Client: The target is a viral protein containing a bacterial Ig-like domain. Where does the nanobody sit on it?

Target sequence: MAKRFATLSSPPAVRARLQAALFHSREQRLARQGSSVAVPVISSATPTGGDVDVVGTSVSGALIIVYVDGTESARARADAAGNWTTTVTGLASGTYNFTATATSYGMTSAATAAEGVVIA

Starting nanobody: QVQLQESGGGLVEAGGSLRLSCLGSGLIDDLNSVGWFRQAPGKEREFVASINVFSGRTNYADSVKGRFTISRDNAKNTVYLQMSSLKPEDTAVYYCAGRRFSGRRVWGQGTQVTVSS

In silico complex, binder last:
Amino acid sequence: MAKRFATLSSPPAVRARLQAALFHSREQRLARQGSSVAVPVISSATPTGGDVDVVGTSVSGALIIVYVDGTESARARADAAGNWTTTVTGLASGTYNFTATATSYGMTSAATAAEGVVIA
Amino acid sequence: QVQLQESGGGLVEAGGSLRLSCLGSGLIDDLNSVGWFRQAPGKEREFVASINVFSGRTNYADSVKGRFTISRDNAKNTVYLQMSSLKPEDTAVYYCAGRRFSGRRVWGQGTQVTVSS
């Protein structure tokens, strides 16, 4: 038995789509289930000088946002096969935590687990 | 499509200063970073400086640290390279470069900087 919700749901900063055509509601809640985006994968994060080349996978065509210690630091677009690459620039020597999200059809995934990167 | 155009090159005496500009037009919103590279005659193109368009972090080649400053004016879609304490070794064609989300670089046409003794 499938539930349809017409709720305002915005764990990502993206507007929820509102569709309540098959739902007779006493309380209108925006549906959030079944439209979540799979968490992307960071396959590698390889330092080259002050830059870090990041390679990964996601749902096809997703917008990828890469964060360094919680700060947005690069974007990528996944291709039709779900592969993406990008480069984070401007990092000094140190240890950094990389995470990423995927956005598809206005919905944004949870972040990846942190990937630790040491820049010498 | 992104287009980058450099300006501000010229002849300057050693110890002097010069500011290069890189004007972006077209689809500049799909760049991750903008930077500067240079190429002296007979040498490979080398990295000079970059600025991350999201975080604002900068990076510099060791040879220019303390002398060059990269900055960005978002209102003018322009990235600057302020060069100070110039040396004859800084003589080169300077190229503005952007890195797209796809990983491909886009290059400007280059501007000549000549530092005379």

Consultant: On several strands and their adjoining loops, which offer exposed backbone, serines, threonines and scattered charges. The structures and every shift in binding are computed, with no measurement to confirm them. Numbering is sequential along each chain, not by an antibody scheme.

Client: What does Ile51Tyr in the binder's CDR2 do?

Consultant: Predicted affinity increases greatly, making this the current lead. Neither side chain keeps a contact with the target, but the binder's Phe101 gains a backbone hydrogen bond to target Thr86. The benefit may be indirect, through how the loops sit.

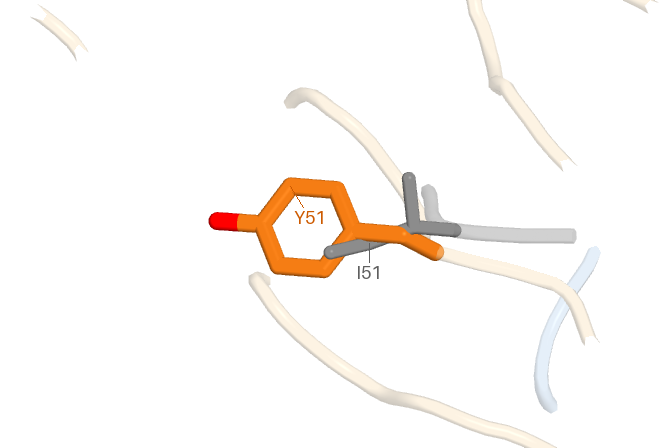
Ile51Tyr, old side chain gray and new orange; target residues, otherwise blue, are too distant to appear. The close-ups each come from a single predicted structure, whose polar contacts are dashed; the text goes by what most predictions agree on, which may be fewer bonds.

Client: And Arg99Asn, in CDR3?

Consultant: This candidate is a far poorer predicted binder. Arginine forms a salt bridge with target Asp51 and rests against Thr87, whereas the short, neutral asparagine only grazes target Thr89. The bond to target Thr86 also goes. Both reach and charge probably matter.

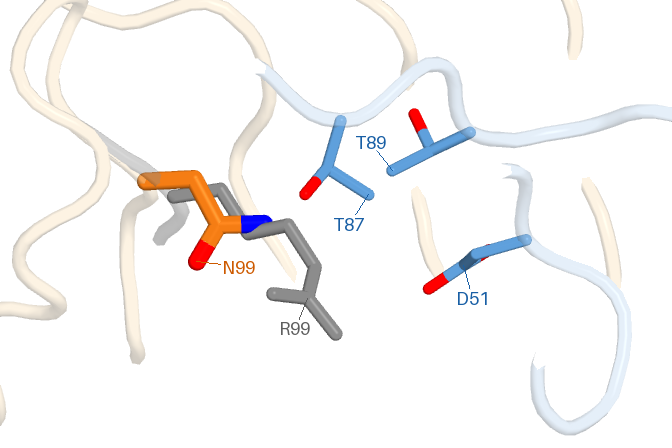
Arg99Asn with target Asp51, Thr87 and Thr89.

Client: How does Ser33Thr in CDR1 fare?

Consultant: It underperforms badly in silico. Serine lies against target Thr89, while threonine hardly meets it, and the links to target Asp51 and Thr86 disappear. The added methyl group may nudge the binder out of position.

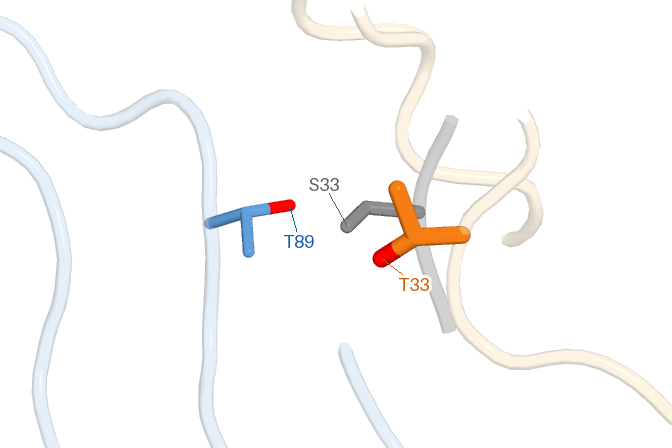
Ser33Thr with target Thr89.

Client: What about Phe101Trp in CDR3?

Consultant: Predicted affinity is higher, and the replacement joins the current lead. Phenylalanine leans on target Arg75; tryptophan also covers Leu63 and Ala76, keeping the backbone bond to Thr86. Its larger ring seems to fill this patch better.

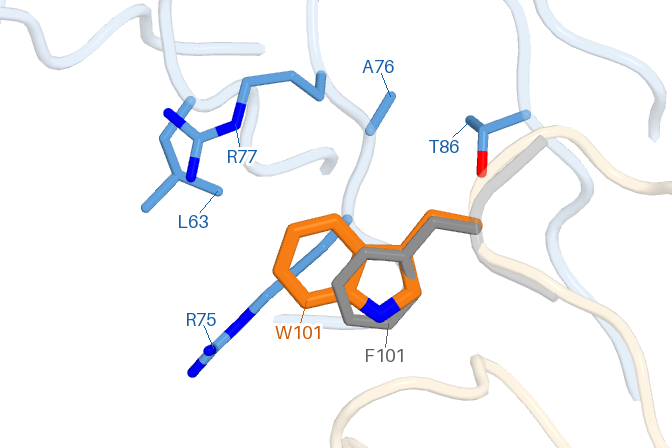
Phe101Trp with target Leu63, Arg75, Ala76, Arg77 and Thr86.

Client: And Ile28Ala in CDR1?

Consultant: It is less likely to bind, by the model. Neither residue engages the target consistently, so the contacts leave this unexplained.

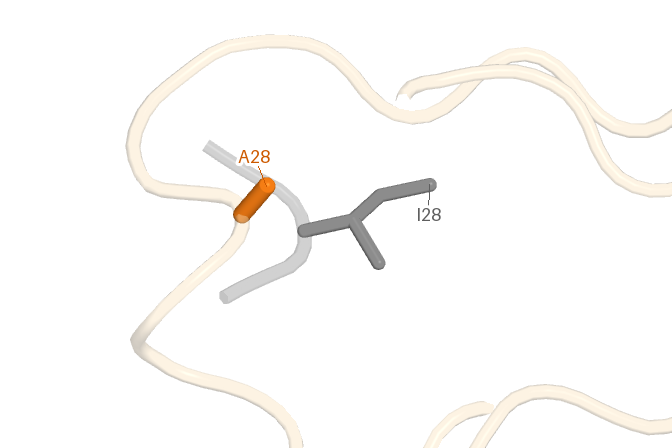
Ile28Ala, with no target residue near enough to show.

Client: What happens with Asn52Leu in CDR2 together with Trp101Asp?

Consultant: Predicted affinity decreases sharply, and the model cannot place the binder reliably. In the current lead, Asn52 hydrogen-bonds to the target backbone at Ser73 and Thr89, which leucine's side chain cannot do. Aspartate likewise lacks tryptophan's broad surface. Either loss could be responsible.

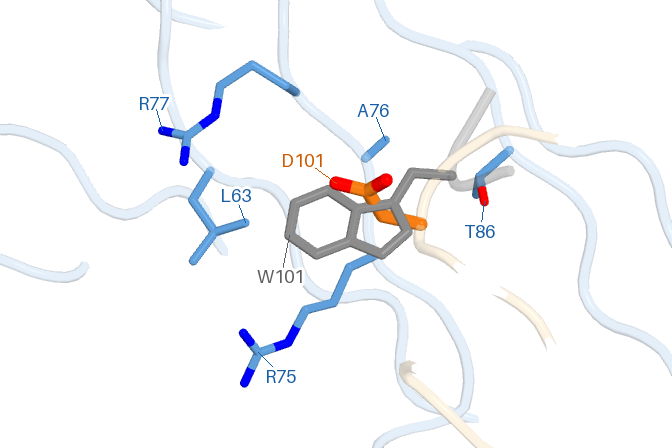
Trp101Asp with target Leu63, Arg75, Ala76, Arg77 and Thr86.

Client: And Ser55Asp in CDR2?

Consultant: This candidate underperforms in silico. A bond between serine's backbone and that of target Glu72 gives way to hydrogen bonding and packing with Ser73. The binder's Arg57 also replaces its Asn59 against target Gly90. A negative charge near Glu72 may cost more than the new contact returns.

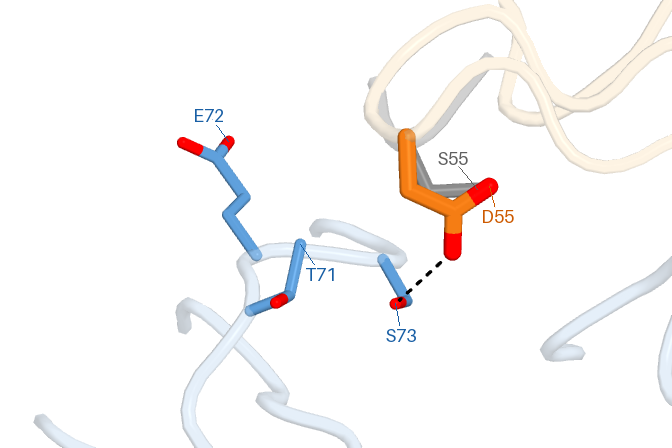
Ser55Asp with target Thr71, Glu72 and Ser73.

Client: How about Asp30Tyr with Ser33Gly, both in CDR1?

Consultant: The pair gives a better predicted binder and becomes the current lead. Position 30 has no lasting target contact either way, and glycine only brushes target Thr89. Elsewhere, binder Ser50 gains a bond to the backbone of target Gly90, and binder Asn52 and Asn59 settle against target Ser73 and Leu91. Bonds from binder Ser55 to target Glu72 and binder Arg57 to target Ser73 are lost. Glycine may let CDR2 reseat, but neither replacement can take the credit alone.

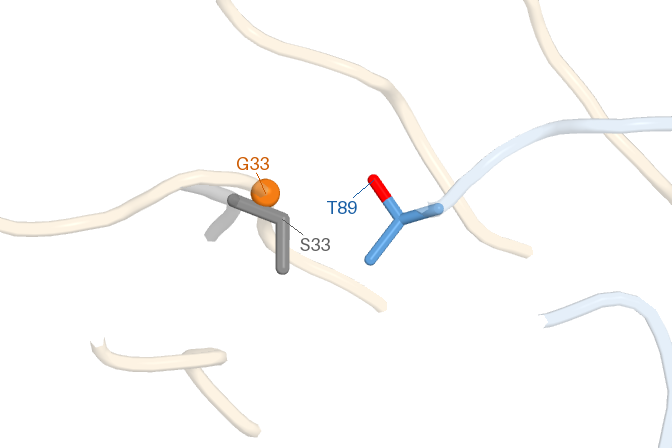
Ser33Gly with target Thr89.

Client: What do Phe54Ala and Ser55Asp do together in CDR2?

Consultant: Predicted affinity is much lower. Phenylalanine spans the target strand from Glu72 to Arg75, while alanine reaches only Ser73. Aspartate again bonds to Ser73, where serine made only glancing contact. Losing the ring plausibly hurts, though Ser55Asp was already unfavorable alone in an earlier lead.

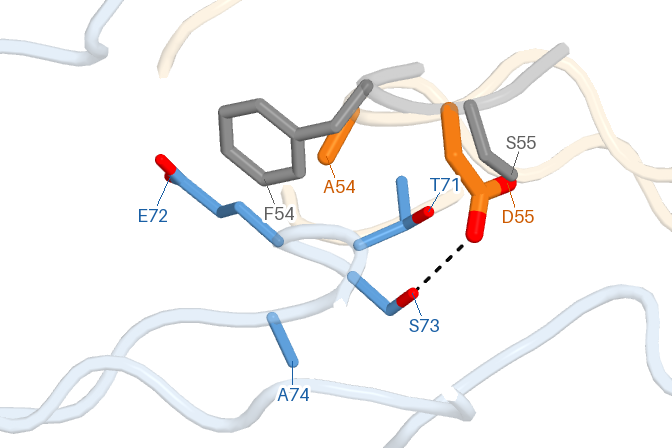
Phe54Ala and Ser55Asp, with the old binder overlaid on the new pose, beside target Thr71, Glu72, Ser73 and Ala74.

Client: And Asn52Gln?

Consultant: Predicted affinity is essentially unchanged, so the current lead stays. Glutamine still hydrogen-bonds to target Ser73 and the backbone of Thr89. A few neighboring contacts go, while binder Arg57 regains its bond to Ser73. The longer amide appears to do much the same job.

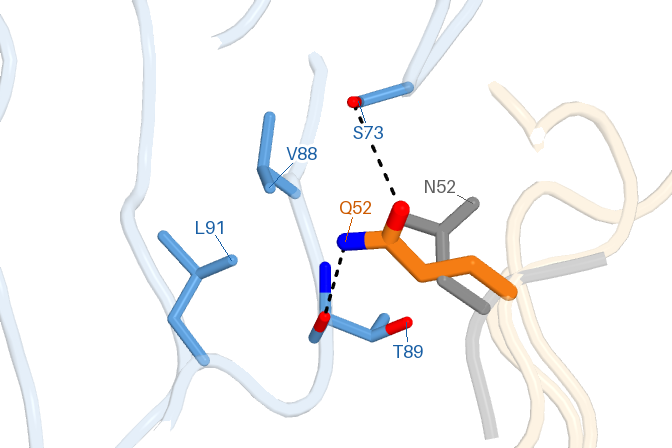
Asn52Gln with target Ser73, Val88, Thr89 and Leu91.

Client: What about Arg57Lys in CDR2?

Consultant: By the model, it is less likely to bind. Arginine lies against target Leu91, whereas lysine only skims Gly90 and Leu91. Positive charge alone seems insufficient.

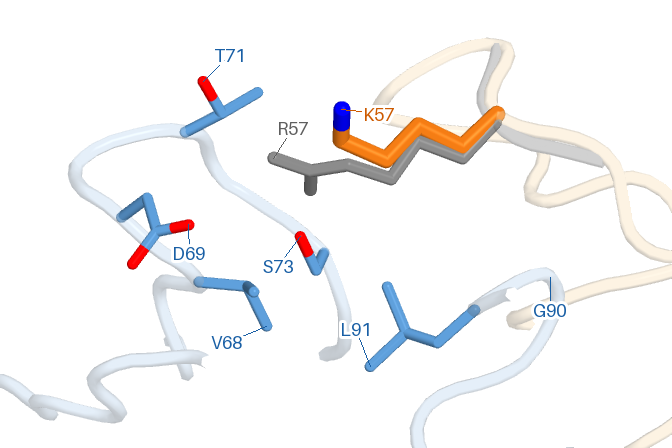
Arg57Lys with target residues including Asp69, Ser73, Gly90 and Leu91.

Client: And Asn59Thr in CDR2 with Ser102Gly in CDR3?

Consultant: Together they underperform by a wide margin in silico. Asparagine covers target Gly90, Leu91 and Ala92; threonine bonds to the backbone of the first two but packs only against Gly90. Position 102 goes from brushing target Thr85 and Thr86 to brushing Thr85 alone. Reduced packing or a floppier CDR3 could be the cause.

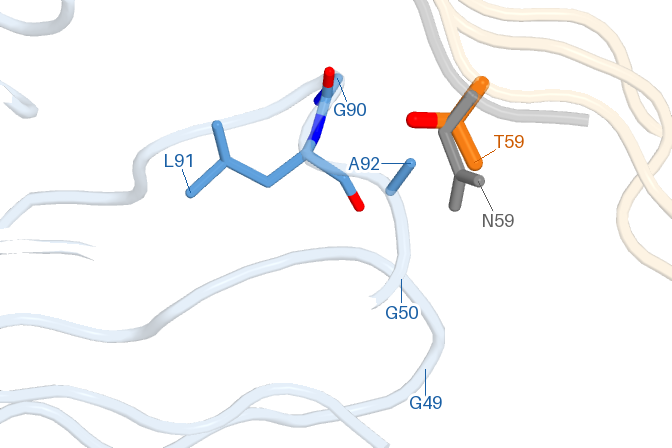
Asn59Thr with target Gly49, Gly50, Gly90, Leu91 and Ala92.

Client: How does Tyr51Asp in the binder compare?

Consultant: It performs about equally in silico, and tyrosine stays. Tyrosine scarcely reaches target Thr89, while aspartate bonds to it through its own backbone, and binder Asn52 adds another bond there. The aromatic ring itself therefore seems dispensable.

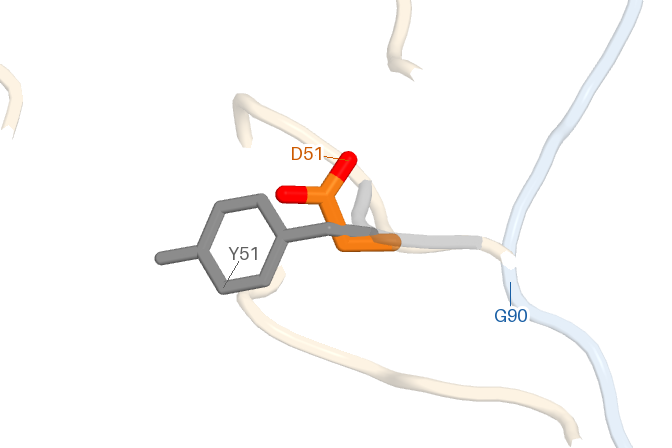
Tyr51Asp with target Gly90.

Client: And Arg57Tyr?

Consultant: Predicted affinity decreases. Both side chains rest on target Leu91, so the contacts offer no clear reason. With lysine also falling short, arginine's combination of reach, charge and a flat tip may matter.

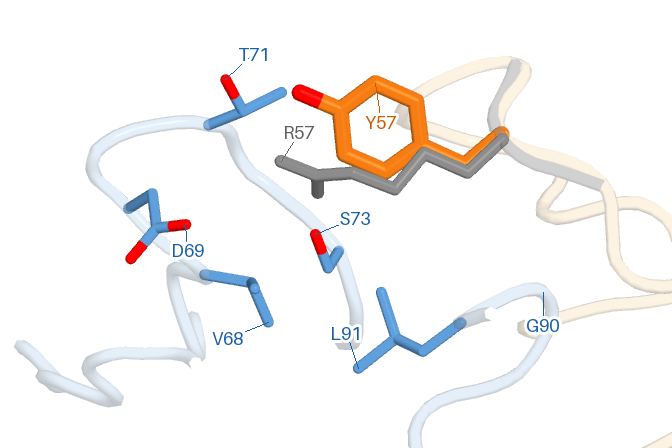
Arg57Tyr with target residues including Asp69, Ser73, Gly90 and Leu91.

Client: What does Asn52Thr do?

Consultant: It makes a much poorer predicted binder. Threonine still touches target Ser73 but loses the bonds to the backbone of Ser73 and Thr89, and new bonds from binder Arg57 and Asn59 do not compensate. Since glutamine is tolerated, this position probably needs an amide that reaches the target backbone.

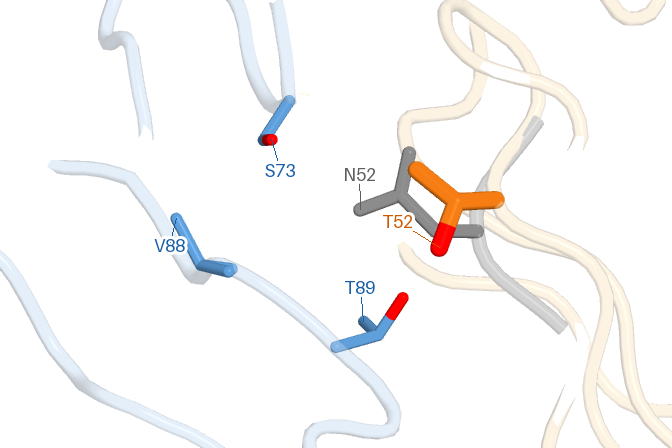
Asn52Thr with target Ser73, Val88 and Thr89.

Client: And Ser50Asn in CDR2 with Trp101Arg?

Consultant: This candidate is far less likely to bind, by the model. Asparagine trades serine's bond to the backbone of target Gly90 for one to Thr89, lying against both. Arginine keeps the backbone bond to target Thr86, but loses Leu63 and Ala76 and puts positive charge beside Arg75. Repulsion is plausible, although the two effects cannot be separated.

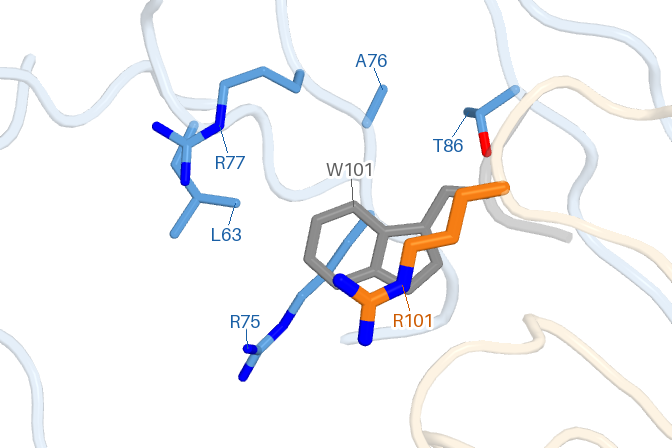
Trp101Arg with target Leu63, Arg75, Ala76, Arg77 and Thr86.

Client: Which design comes out best overall?

Consultant: The one carrying Asp30Tyr, Ser33Gly, Ile51Tyr and Phe101Trp. Its predicted affinity is far higher than the starting nanobody's, and its interface is modelled with confidence.

Final nanobody: QVQLQESGGGLVEAGGSLRLSCLGSGLIDYLNGVGWFRQAPGKEREFVASYNVFSGRTNYADSVKGRFTISRDNAKNTVYLQMSSLKPEDTAVYYCAGRRWSGRRVWGQGTQVTVSS

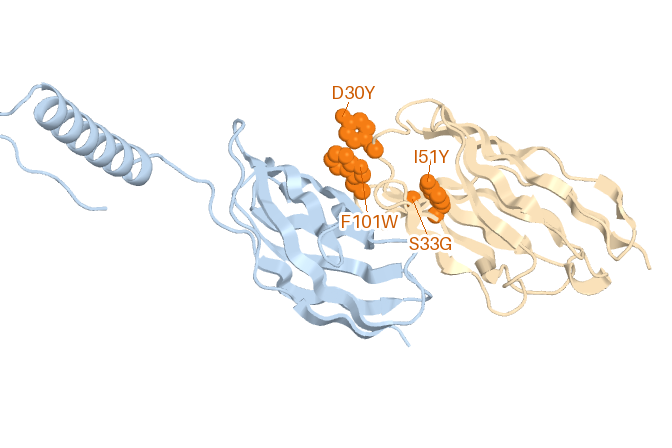
The final complex, target pale blue and binder pale orange, with the side chains changed by Asp30Tyr, Ser33Gly, Ile51Tyr and Phe101Trp as orange spheres.

Client: So what does this target want from a binder?

Consultant: The predictions favor aromatic rings along the target strand from Glu72 to Ala76, supplied by binder Phe54 and Trp101, and an amide at binder position 52 bridging target Ser73 and Thr89. They favor binder Arg99 opposite target Asp51, with binder Arg57 and Asn59 against the target loop around Leu91. Binder Asn32, Ser50 and Thr58 add hydrogen bonds, and Arg105 a second salt bridge to target Asp51, though their separate contributions are unknown.

Around that core, the model prefers a very small residue at binder position 33, isoleucine over alanine at 28, and tyrosine or aspartate at 51. It argues against threonine at 33 or 52, aspartate at 55 and shortening Arg99. Less certainly, because the evidence comes from paired replacements, it disfavors removing the ring at 54 or placing either charge at 101.